Client: The target is the growth inhibitor PemK from Methanolobus halotolerans: MMRHGNTWKKSGSRKNMIAKWEVAVVDYPFTDGSGKKLRPTLVLTDPIQNDVILCQVTTKKPQDNYAVTLTSADMEYGPIKYPSWIRINKIFTLETKFIEFSIGKINQSKQHEVSSVLAKLFKNT

The starting nanobody, numbered sequentially like the target, is: QVQLQESGGGLVQAGGSLRLSCAASGRTKLPLRSGWFRQAPGTEREFVAAIPTYPPRTYYADSVKGRFTISIDKAKNTVYLQMNSLKPEDTAVYYCAAITWDPDDDFKMYWGQGTQVTVSS

Predicted structure:
């Protein structure tokens, strides 16, 4: 008997590589091991070999100064169901095989805003 | 709580057609993404087709592209899989699936019970 917690990883037959600025749903290994949890993220780099750098997206307003708002108006395409925040300071690396699918891509205005906050993070801390 | 129920499976000769339906009940909220998967005996469950509730595109496995069409009737909360030019290799239990975006950044996956499709040569 084979057990898979999530089988959507091959939901596209063409090789549409995940790209920078996409909002992706990822297989999130940060739980305590009680089960896998799918989480929204913002892709910050094109793949570097088989890895991407991402930051967390959340529907709960963070209390730090490095969060950027994300709503449907900020999307070039793809819906954002709930008003959300991009947590610029919650950066991590993930193998592309753990990306389940892309929701869409943020627009140029939001890309510039994210880039500005990223620069602020690394300059001031 | 979402419950998914497939229907429309059965026995069909090679070259024939079937239309599967997947009705959602319980919560009436539309999912973010719906899809069909299949599993033949002794194999892993494999992806067949997916449709986001809000376009622009559908996705298909290479083995079914051009023969199968996924669609959604949002008013009836029902997802369809039109299967044409069926081959014996399409014989499997077909499962519908849905992903919802729940509060607290929780994406939940729901599965139906499955419907058998048997394609005779």
């Amino acid at each position: 008997m084979m057990r898979h917690g999530n089988t959507w990883k091959k939901s596209g037959s063409r090789k549409n590589m995940i790209a920078k600025w996409e909002v992706a749903v990822v297989d999130y290994p940060f739980t305590d091991g009680s089960g896998k949890k799918l989480r929204p993220t913002l892709v910050l780099t094109d793949p570097i070999q088989n890895d991407v750098i991402l930051c967390q997206v959340t529907t709960k307003k963070p209390q730090d100064n490095y969060a950027v708002t994300l709503t449907s108006a900020d999307m070039e395409y793809g819906p954002i169901k709930y008003p959300s925040w991009i947590r610029i300071n919650k950066i991590f690396t993930l193998e592309t095989k753990f990306i389940e699918f892309s929701i869409g891509k943020i627009n140029q205005s939001k890309q510039h805003e994210v880039s500005s906050v990223l620069a602020k993070l690394f300059k001031n801390t | 709580q979402v419950q998914l129920q497939e229907s429309g499976g059965g026995l069909v000769q090679a070259g024939g057609s079937l239309r599967l339906s997947c009705a959602a009940s319980g919560r009436t909220k539309l999912p973010l993404r719906s899809g069909w998967f299949r599993q033949a005996p002794g194999t892993e469950r494999e992806f067949v087709a997916a449709i986001p509730t809000y376009p622009p595109r559908t996705y298909y496995a290479d083995s079914v592209k051009g023969r199968f069409t996924i669609s959604i009737d949002k008013a009836k909360n029902t997802v369809y899989l039109q299967m044409n030019s069926l081959k014996p290799e399409d014989t499997a239990v077909y499962y519908c699936a849905a992903i919802t975006w729940d509060p607290d950044d929780d994406f939940k996956m729901y599965w139906g019970q499955g419907t058998q499709v048997t394609v005779s040569s």

Consultant: All structures and outcomes here are computed predictions rather than measurements.

Client: What does Ile99Tyr + Asp105Tyr do to the nanobody's CDR3?

Consultant: Ile99 rests against target Trp8 and Phe101, while Asp105 touches target Pro40 and hydrogen-bonds to Thr58 and Thr59. The pair is predicted to destabilize the complex severely. No reliable pose emerges; the rings may be too bulky here.

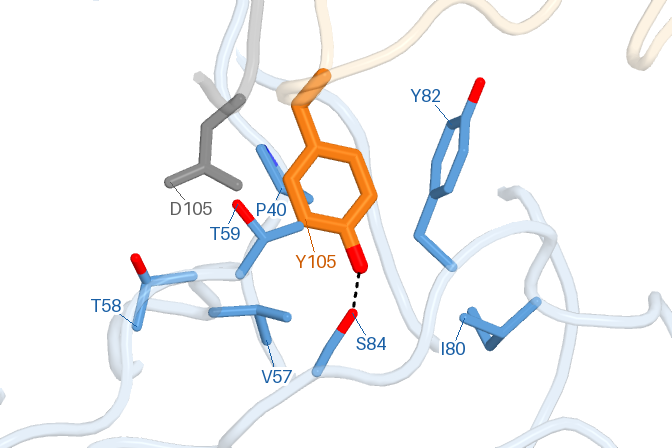
Asp105Tyr near target Pro40, Thr58 and Thr59, with the old side chain gray, the new one orange and target residues blue. These views use one predicted model apiece and draw its polar contacts as dashes; the text follows the consensus of the predictions, so the two can differ.

Client: And Ala98Arg + Asp104Ile?

Consultant: Ala98 grazes target Trp8, and Asp104 lies against target Lys60. This design is far inferior by the score. Its placement is uncertain, but losing an acid beside a lysine, or crowding position 98, could be responsible.

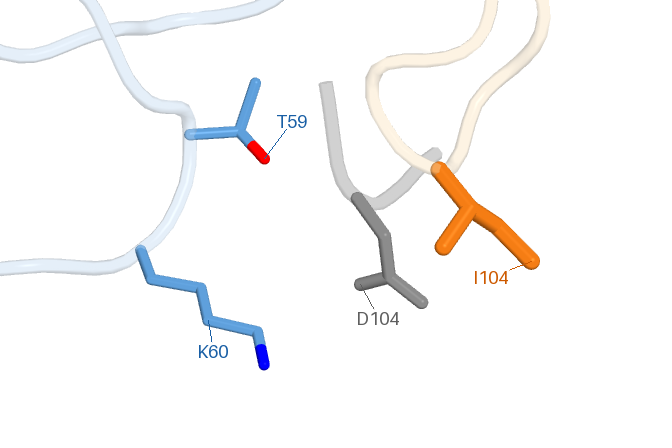
Asp104Ile beside target Thr59 and Lys60.

Client: How about Asp102Ile + Asp105Leu?

Consultant: Asp102 only brushes target Tyr82, whereas Asp105 bonds to the target threonines. The design underperforms in silico and has no dependable pose. Leucine's side chain cannot hydrogen-bond, which may matter in this arrangement.

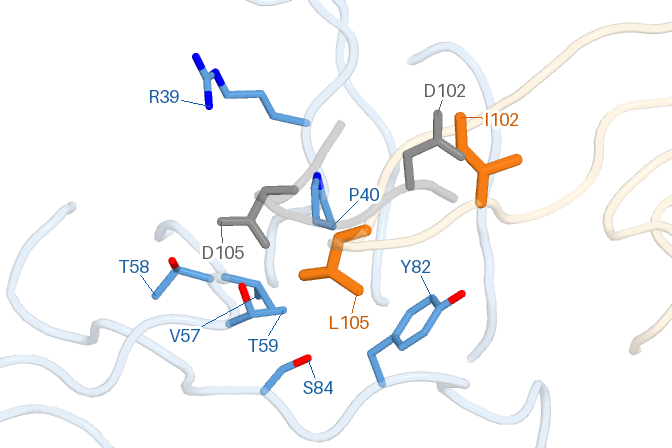
Asp102Ile + Asp105Leu near target Pro40, Thr58, Thr59 and Tyr82.

Client: What happens with Ala50Leu + Asp105Pro?

Consultant: Ala50, in CDR2, sits against target Trp8, and Asp105 still meets target Pro40, Thr58 and Thr59. The combination is predicted to be highly damaging, with no trustworthy docking. Leucine might crowd the tryptophan, or proline might distort CDR3.

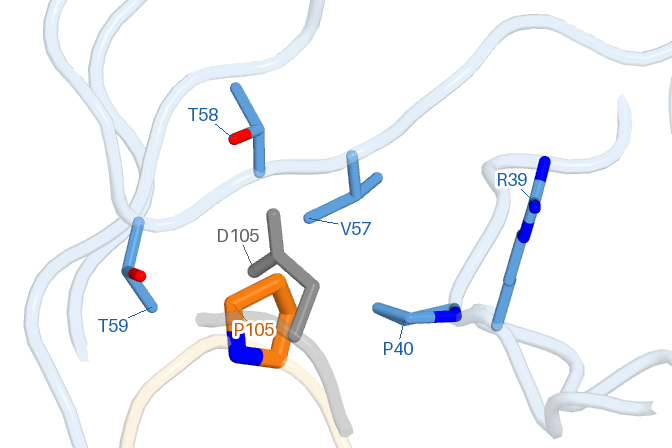
Asp105Pro near target Pro40, Thr58 and Thr59.

Client: In CDR1, what about Arg33Asp + Ser34Gly?

Consultant: Arg33 lies along target Trp8 and Phe101 and hydrogen-bonds to target Ser11; Ser34 hardly reaches Trp8. The prediction is strongly deleterious, and the pose is unresolved. A short acid probably covers those rings poorly, and glycine may loosen the loop.

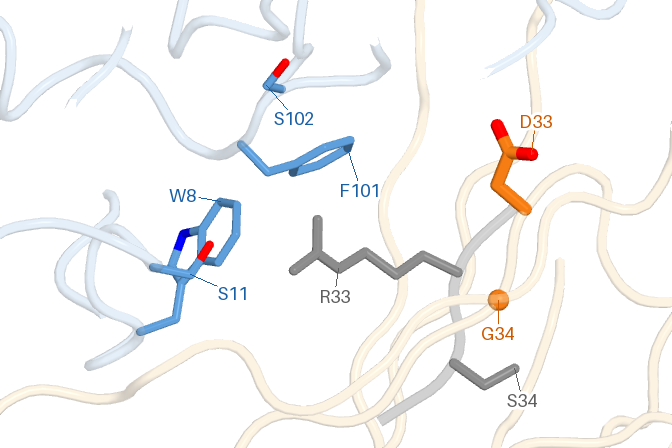
Arg33Asp + Ser34Gly near target Trp8, Ser11 and Phe101.

Client: And Ala98Asn + Asp105Glu?

Consultant: Ala98 skims target Trp8, and Asp105 bonds to target Thr58 and Thr59. The result is inferior by the score. Asn98 remains marginal, Glu105 finds no stable partner, and binder Asp104 leaves target Lys60, although binder Phe47 gains Trp8. The longer acid apparently cannot reproduce aspartate's geometry.

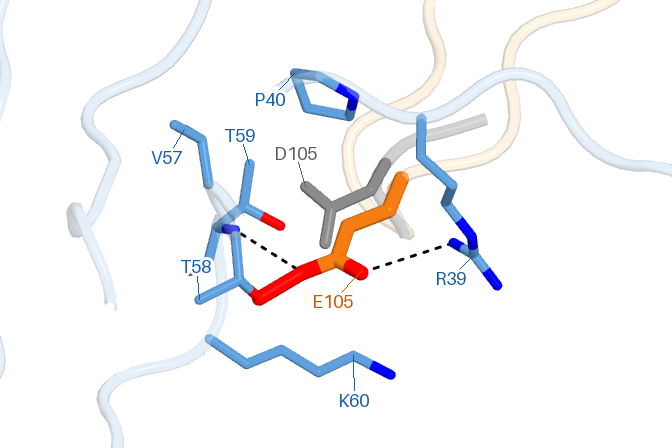
Asp105Glu near target Thr58, Thr59 and Lys60.

Client: How does Ile99Trp + Trp101Tyr fare?

Consultant: Ile99 touches target Trp8 and Phe101. Binder Trp101 nestles among target Pro40, Ile80, Lys81, Tyr82 and Ile103, with a backbone hydrogen bond to Tyr82. The design underperforms badly in silico, giving no credible pose. Plausibly, position 99 is overfilled or 101 underfilled.

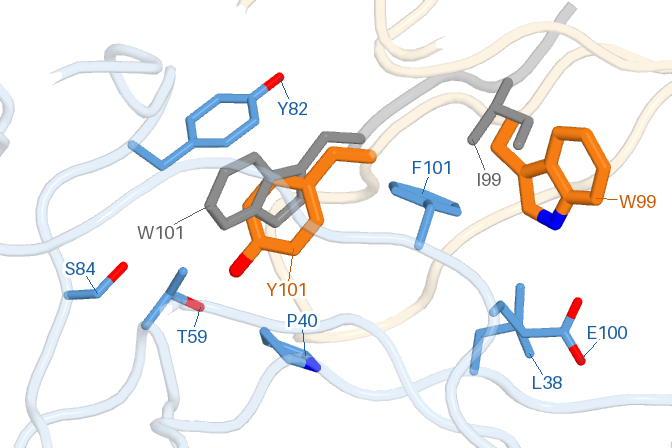
Ile99Trp + Trp101Tyr near target Pro40, Tyr82 and Phe101.

Client: What about Leu32Tyr + Arg33Leu?

Consultant: Leu32 contacts target Phe101 and Ile103; Arg33 contacts target Trp8, Phe101 and Ser11. The pair is predicted to stabilize the complex and becomes the incumbent. In a shifted pose, Tyr32 lies against target Pro79 and Lys81 and hydrogen-bonds to the Pro79 backbone, while Leu33 keeps Trp8. Binder Pro52 also reaches Pro79, and binder Trp101 adds a backbone bond to Lys81. Closer engagement of this target loop may outweigh the lost contacts with target Lys10 and Lys60.

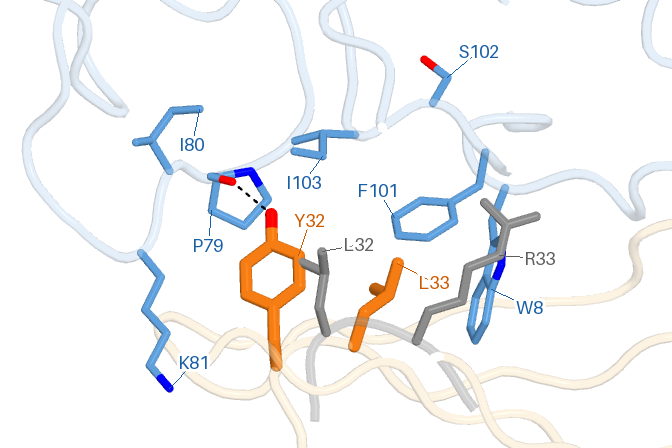
Leu32Tyr + Arg33Leu near target Trp8, Pro79, Lys81 and Phe101.

Client: On that background, what does Ala50Tyr + Trp101Leu do?

Consultant: Ala50 now only grazes target Trp8, while Trp101 meets target Ile80, Lys81, Tyr82 and Ile103. These substitutions are predicted to destabilize the complex greatly. No pose is dependable; leucine may cover too little surface, or tyrosine may not fit at 50.

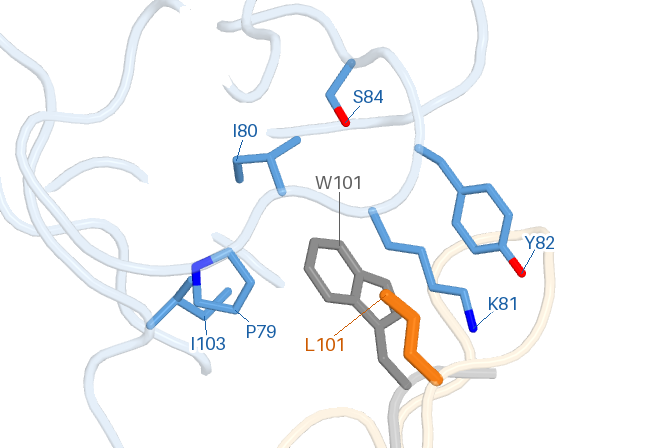
Trp101Leu near target Ile80, Lys81, Tyr82 and Ile103.

Client: And Asp105Trp + Phe107Lys?

Consultant: Asp105 engages target Pro40, Thr58 and Thr59. Phe107 occupies a hydrophobic patch formed by target Val25, Leu38, Pro40, Phe101 and Ile103. By the score, the design is far inferior, and it docks without confidence. Burying a charge in that patch is probably costly, as may be the bulk at 105.

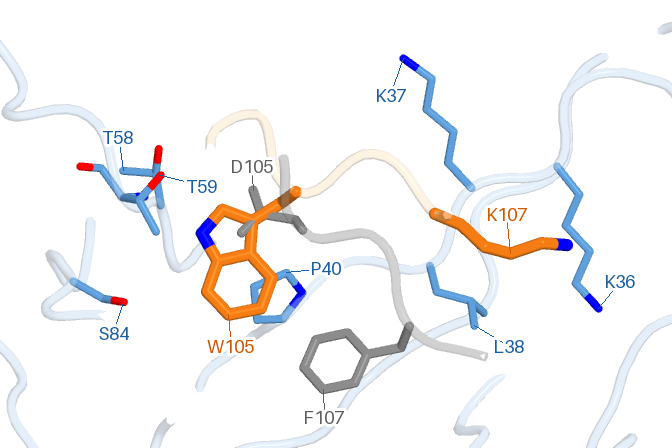
Asp105Trp + Phe107Lys near target Leu38, Pro40, Thr58 and Thr59.

Client: How about Trp101Lys + Met109Arg?

Consultant: Trp101 spans target Ile80 to Tyr82 and Ile103, and Met109 touches target Trp8 and Phe101. The change is predicted to be deleterious. Arg109 forms salt bridges with target Asp27 and Glu100, but Lys101 keeps only Tyr82, and the shifted binder lets go of target Pro79. The new charge pairs seemingly cannot repay the lost packing.

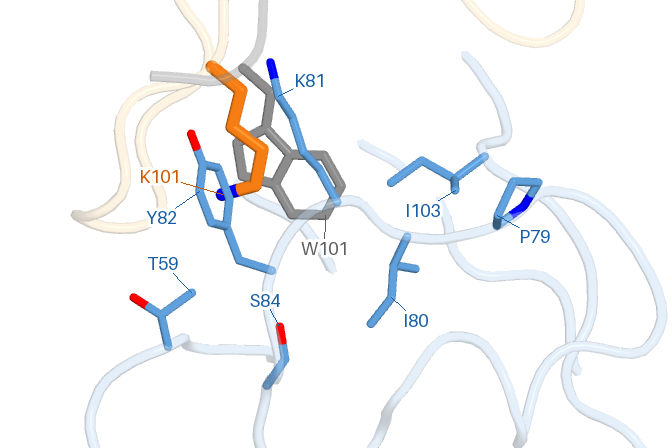
Trp101Lys near target Ile80, Lys81, Tyr82 and Ile103.

Client: What happens with Leu33Pro + Ala98Val?

Consultant: Leu33 rests on target Trp8, which Ala98 just brushes. This design underperforms the incumbent in silico. Pro33 touches target Trp8 and Phe101 and Val98 stays peripheral, but the pose moves and binder Tyr32 loses target Pro79 and Lys81. Proline may reshape CDR1 unfavorably.

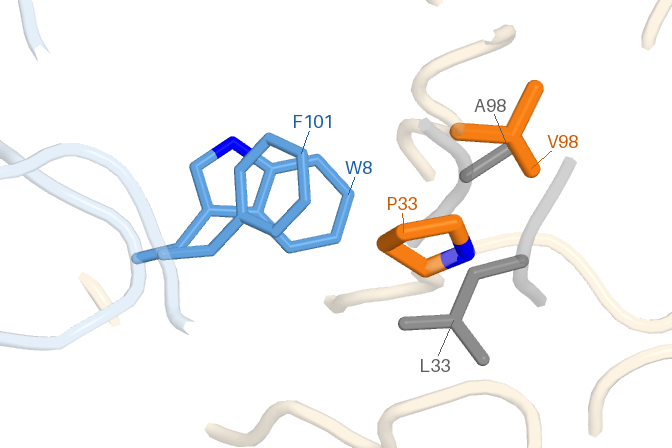
Leu33Pro + Ala98Val near target Trp8 and Phe101.

Client: And Trp101Asp + Pro103Leu?

Consultant: Trp101 contacts target Ile80, Lys81, Tyr82 and Ile103; Pro103 leans on that same Tyr82. The pair is predicted to be damaging. Both new residues touch Tyr82, and Asp101 makes a salt bridge with Lys81. CDR1 also gains bonds to Lys81, but leaves target Pro79 as the pose shifts. A small charged residue seems a poor substitute for the broad indole.

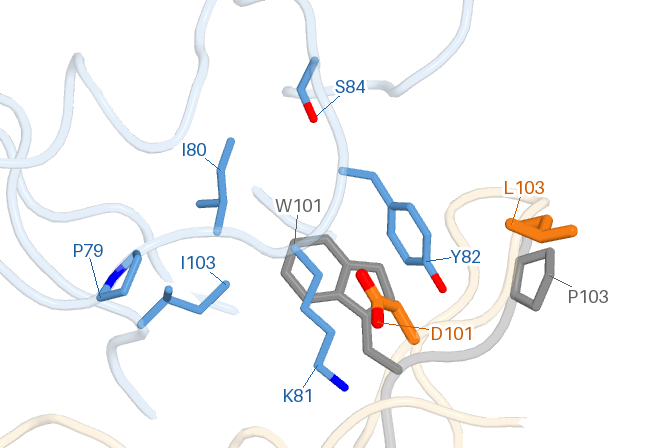
Trp101Asp + Pro103Leu near target Lys81, Tyr82 and Ile103.

Client: What about Leu33Arg + Tyr54Phe?

Consultant: Leu33 sits on target Trp8, and Tyr54 grazes target Pro79. The design is superior by the score and takes over as the incumbent. The restored Arg33 keeps Trp8 and, in a new pose, hydrogen-bonds to the backbone of target Ser102 and Ile103. Phe54 stays marginal, and binder Asp105 now touches only target Pro40. Arginine's combination of a nonpolar stem and a hydrogen-bonding tip may explain the gain, though neither substitution is isolated.

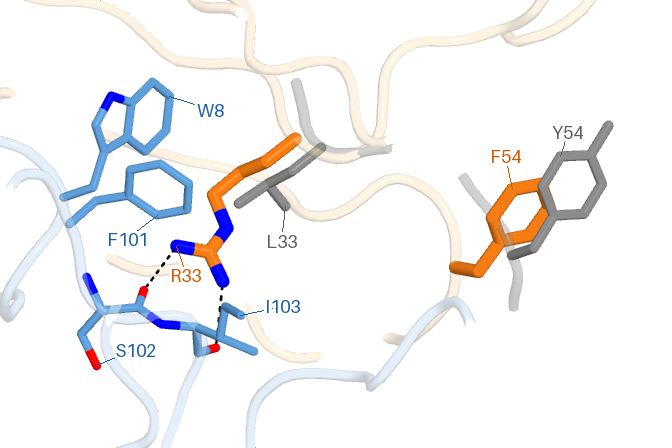
Leu33Arg + Tyr54Phe, with target Trp8, Phe101, Ser102 and Ile103.

Client: From there, how does Tyr32Val + Asp105Gly fare?

Consultant: Tyr32 contacts target Pro79 and bonds to its backbone, while Asp105 rests on target Pro40. The pair is predicted to be neutral, so the incumbent stays. Both new residues make only glancing contact. Binder Asp106 gains a salt bridge with target Lys37, and binder Asp104 a backbone bond to target Thr59, perhaps offsetting the losses. Neither old side chain appears indispensable in this pose.

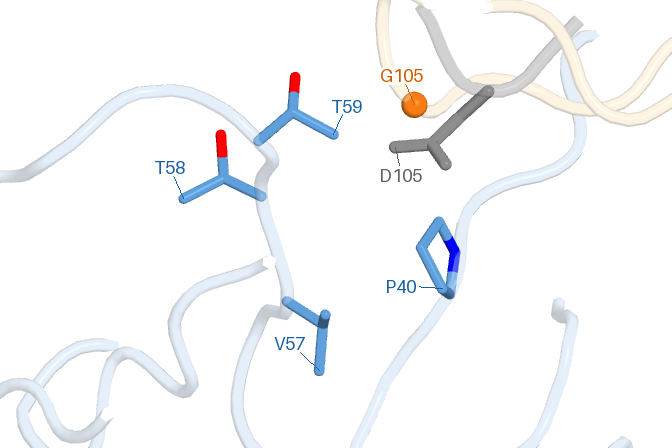
Asp105Gly near target Pro40, Thr58 and Thr59.

Client: And Ile99Ala + Asp106Asn?

Consultant: Ile99 lies against target Trp8 and Phe101, and Asp106 has no consistent partner. In silico, the design underperforms. Ala99 still touches both rings, Asn106 brushes target Leu38, and binder Asp105 regains its threonine bonds. However, binder Arg33 loses its bond to target Ile103, and binder Met109 loses Phe101. Alanine probably fills the space less well.

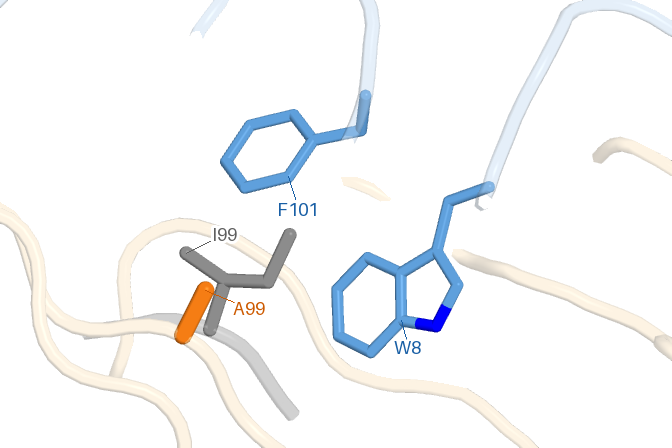
Ile99Ala near target Trp8 and Phe101.

Client: Which design is best overall?

Consultant: The one obtained with Leu33Arg + Tyr54Phe, whose net substitutions are Leu32Tyr + Tyr54Phe. It is far superior to the start by the score, although its predicted interface is only moderately confident. Its sequence is: QVQLQESGGGLVQAGGSLRLSCAASGRTKLPYRSGWFRQAPGTEREFVAAIPTFPPRTYYADSVKGRFTISIDKAKNTVYLQMNSLKPEDTAVYYCAAITWDPDDDFKMYWGQGTQVTVSS

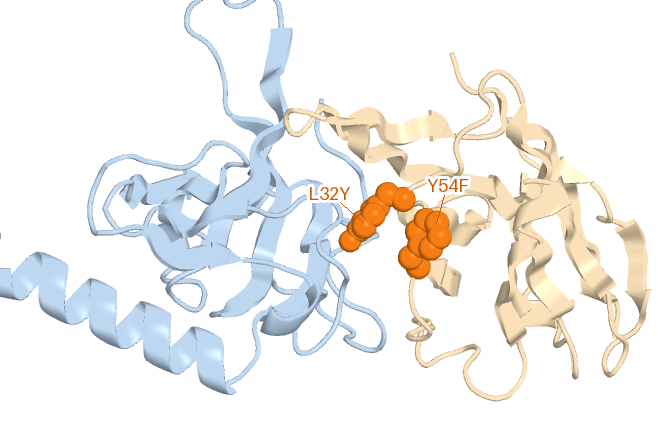
The final complex, with the target pale blue, the binder pale orange and side chains differing from the start as orange spheres.

Client: What does this target want from a binder?

Consultant: The predictions favor hydrophobic coverage supported by hydrogen bonds to the target's backbone. They favor binder Trp101 against target Ile80, Lys81, Tyr82 and Ile103, and binder Phe107 on the patch around target Val25, Leu38 and Pro40. Target Trp8 and Phe101 appear to suit a medium-sized hydrophobic residue such as binder Ile99, with small binder residues like Ala50 beside Trp8. Binder Arg33 covers Trp8 while reaching the backbone of target Ser102 and Ile103. Tyrosine at binder position 32 suits target Pro79, though valine is tolerated alongside Gly105.

The predictions disfavor designs that put bulk at binder positions 50, 98 or 99, use anything longer or more rigid than aspartate at 105, or trade the aromatics at 101 and 107 for charges, even when salt bridges form. Because the substitutions come in pairs, each single-position preference remains an inference.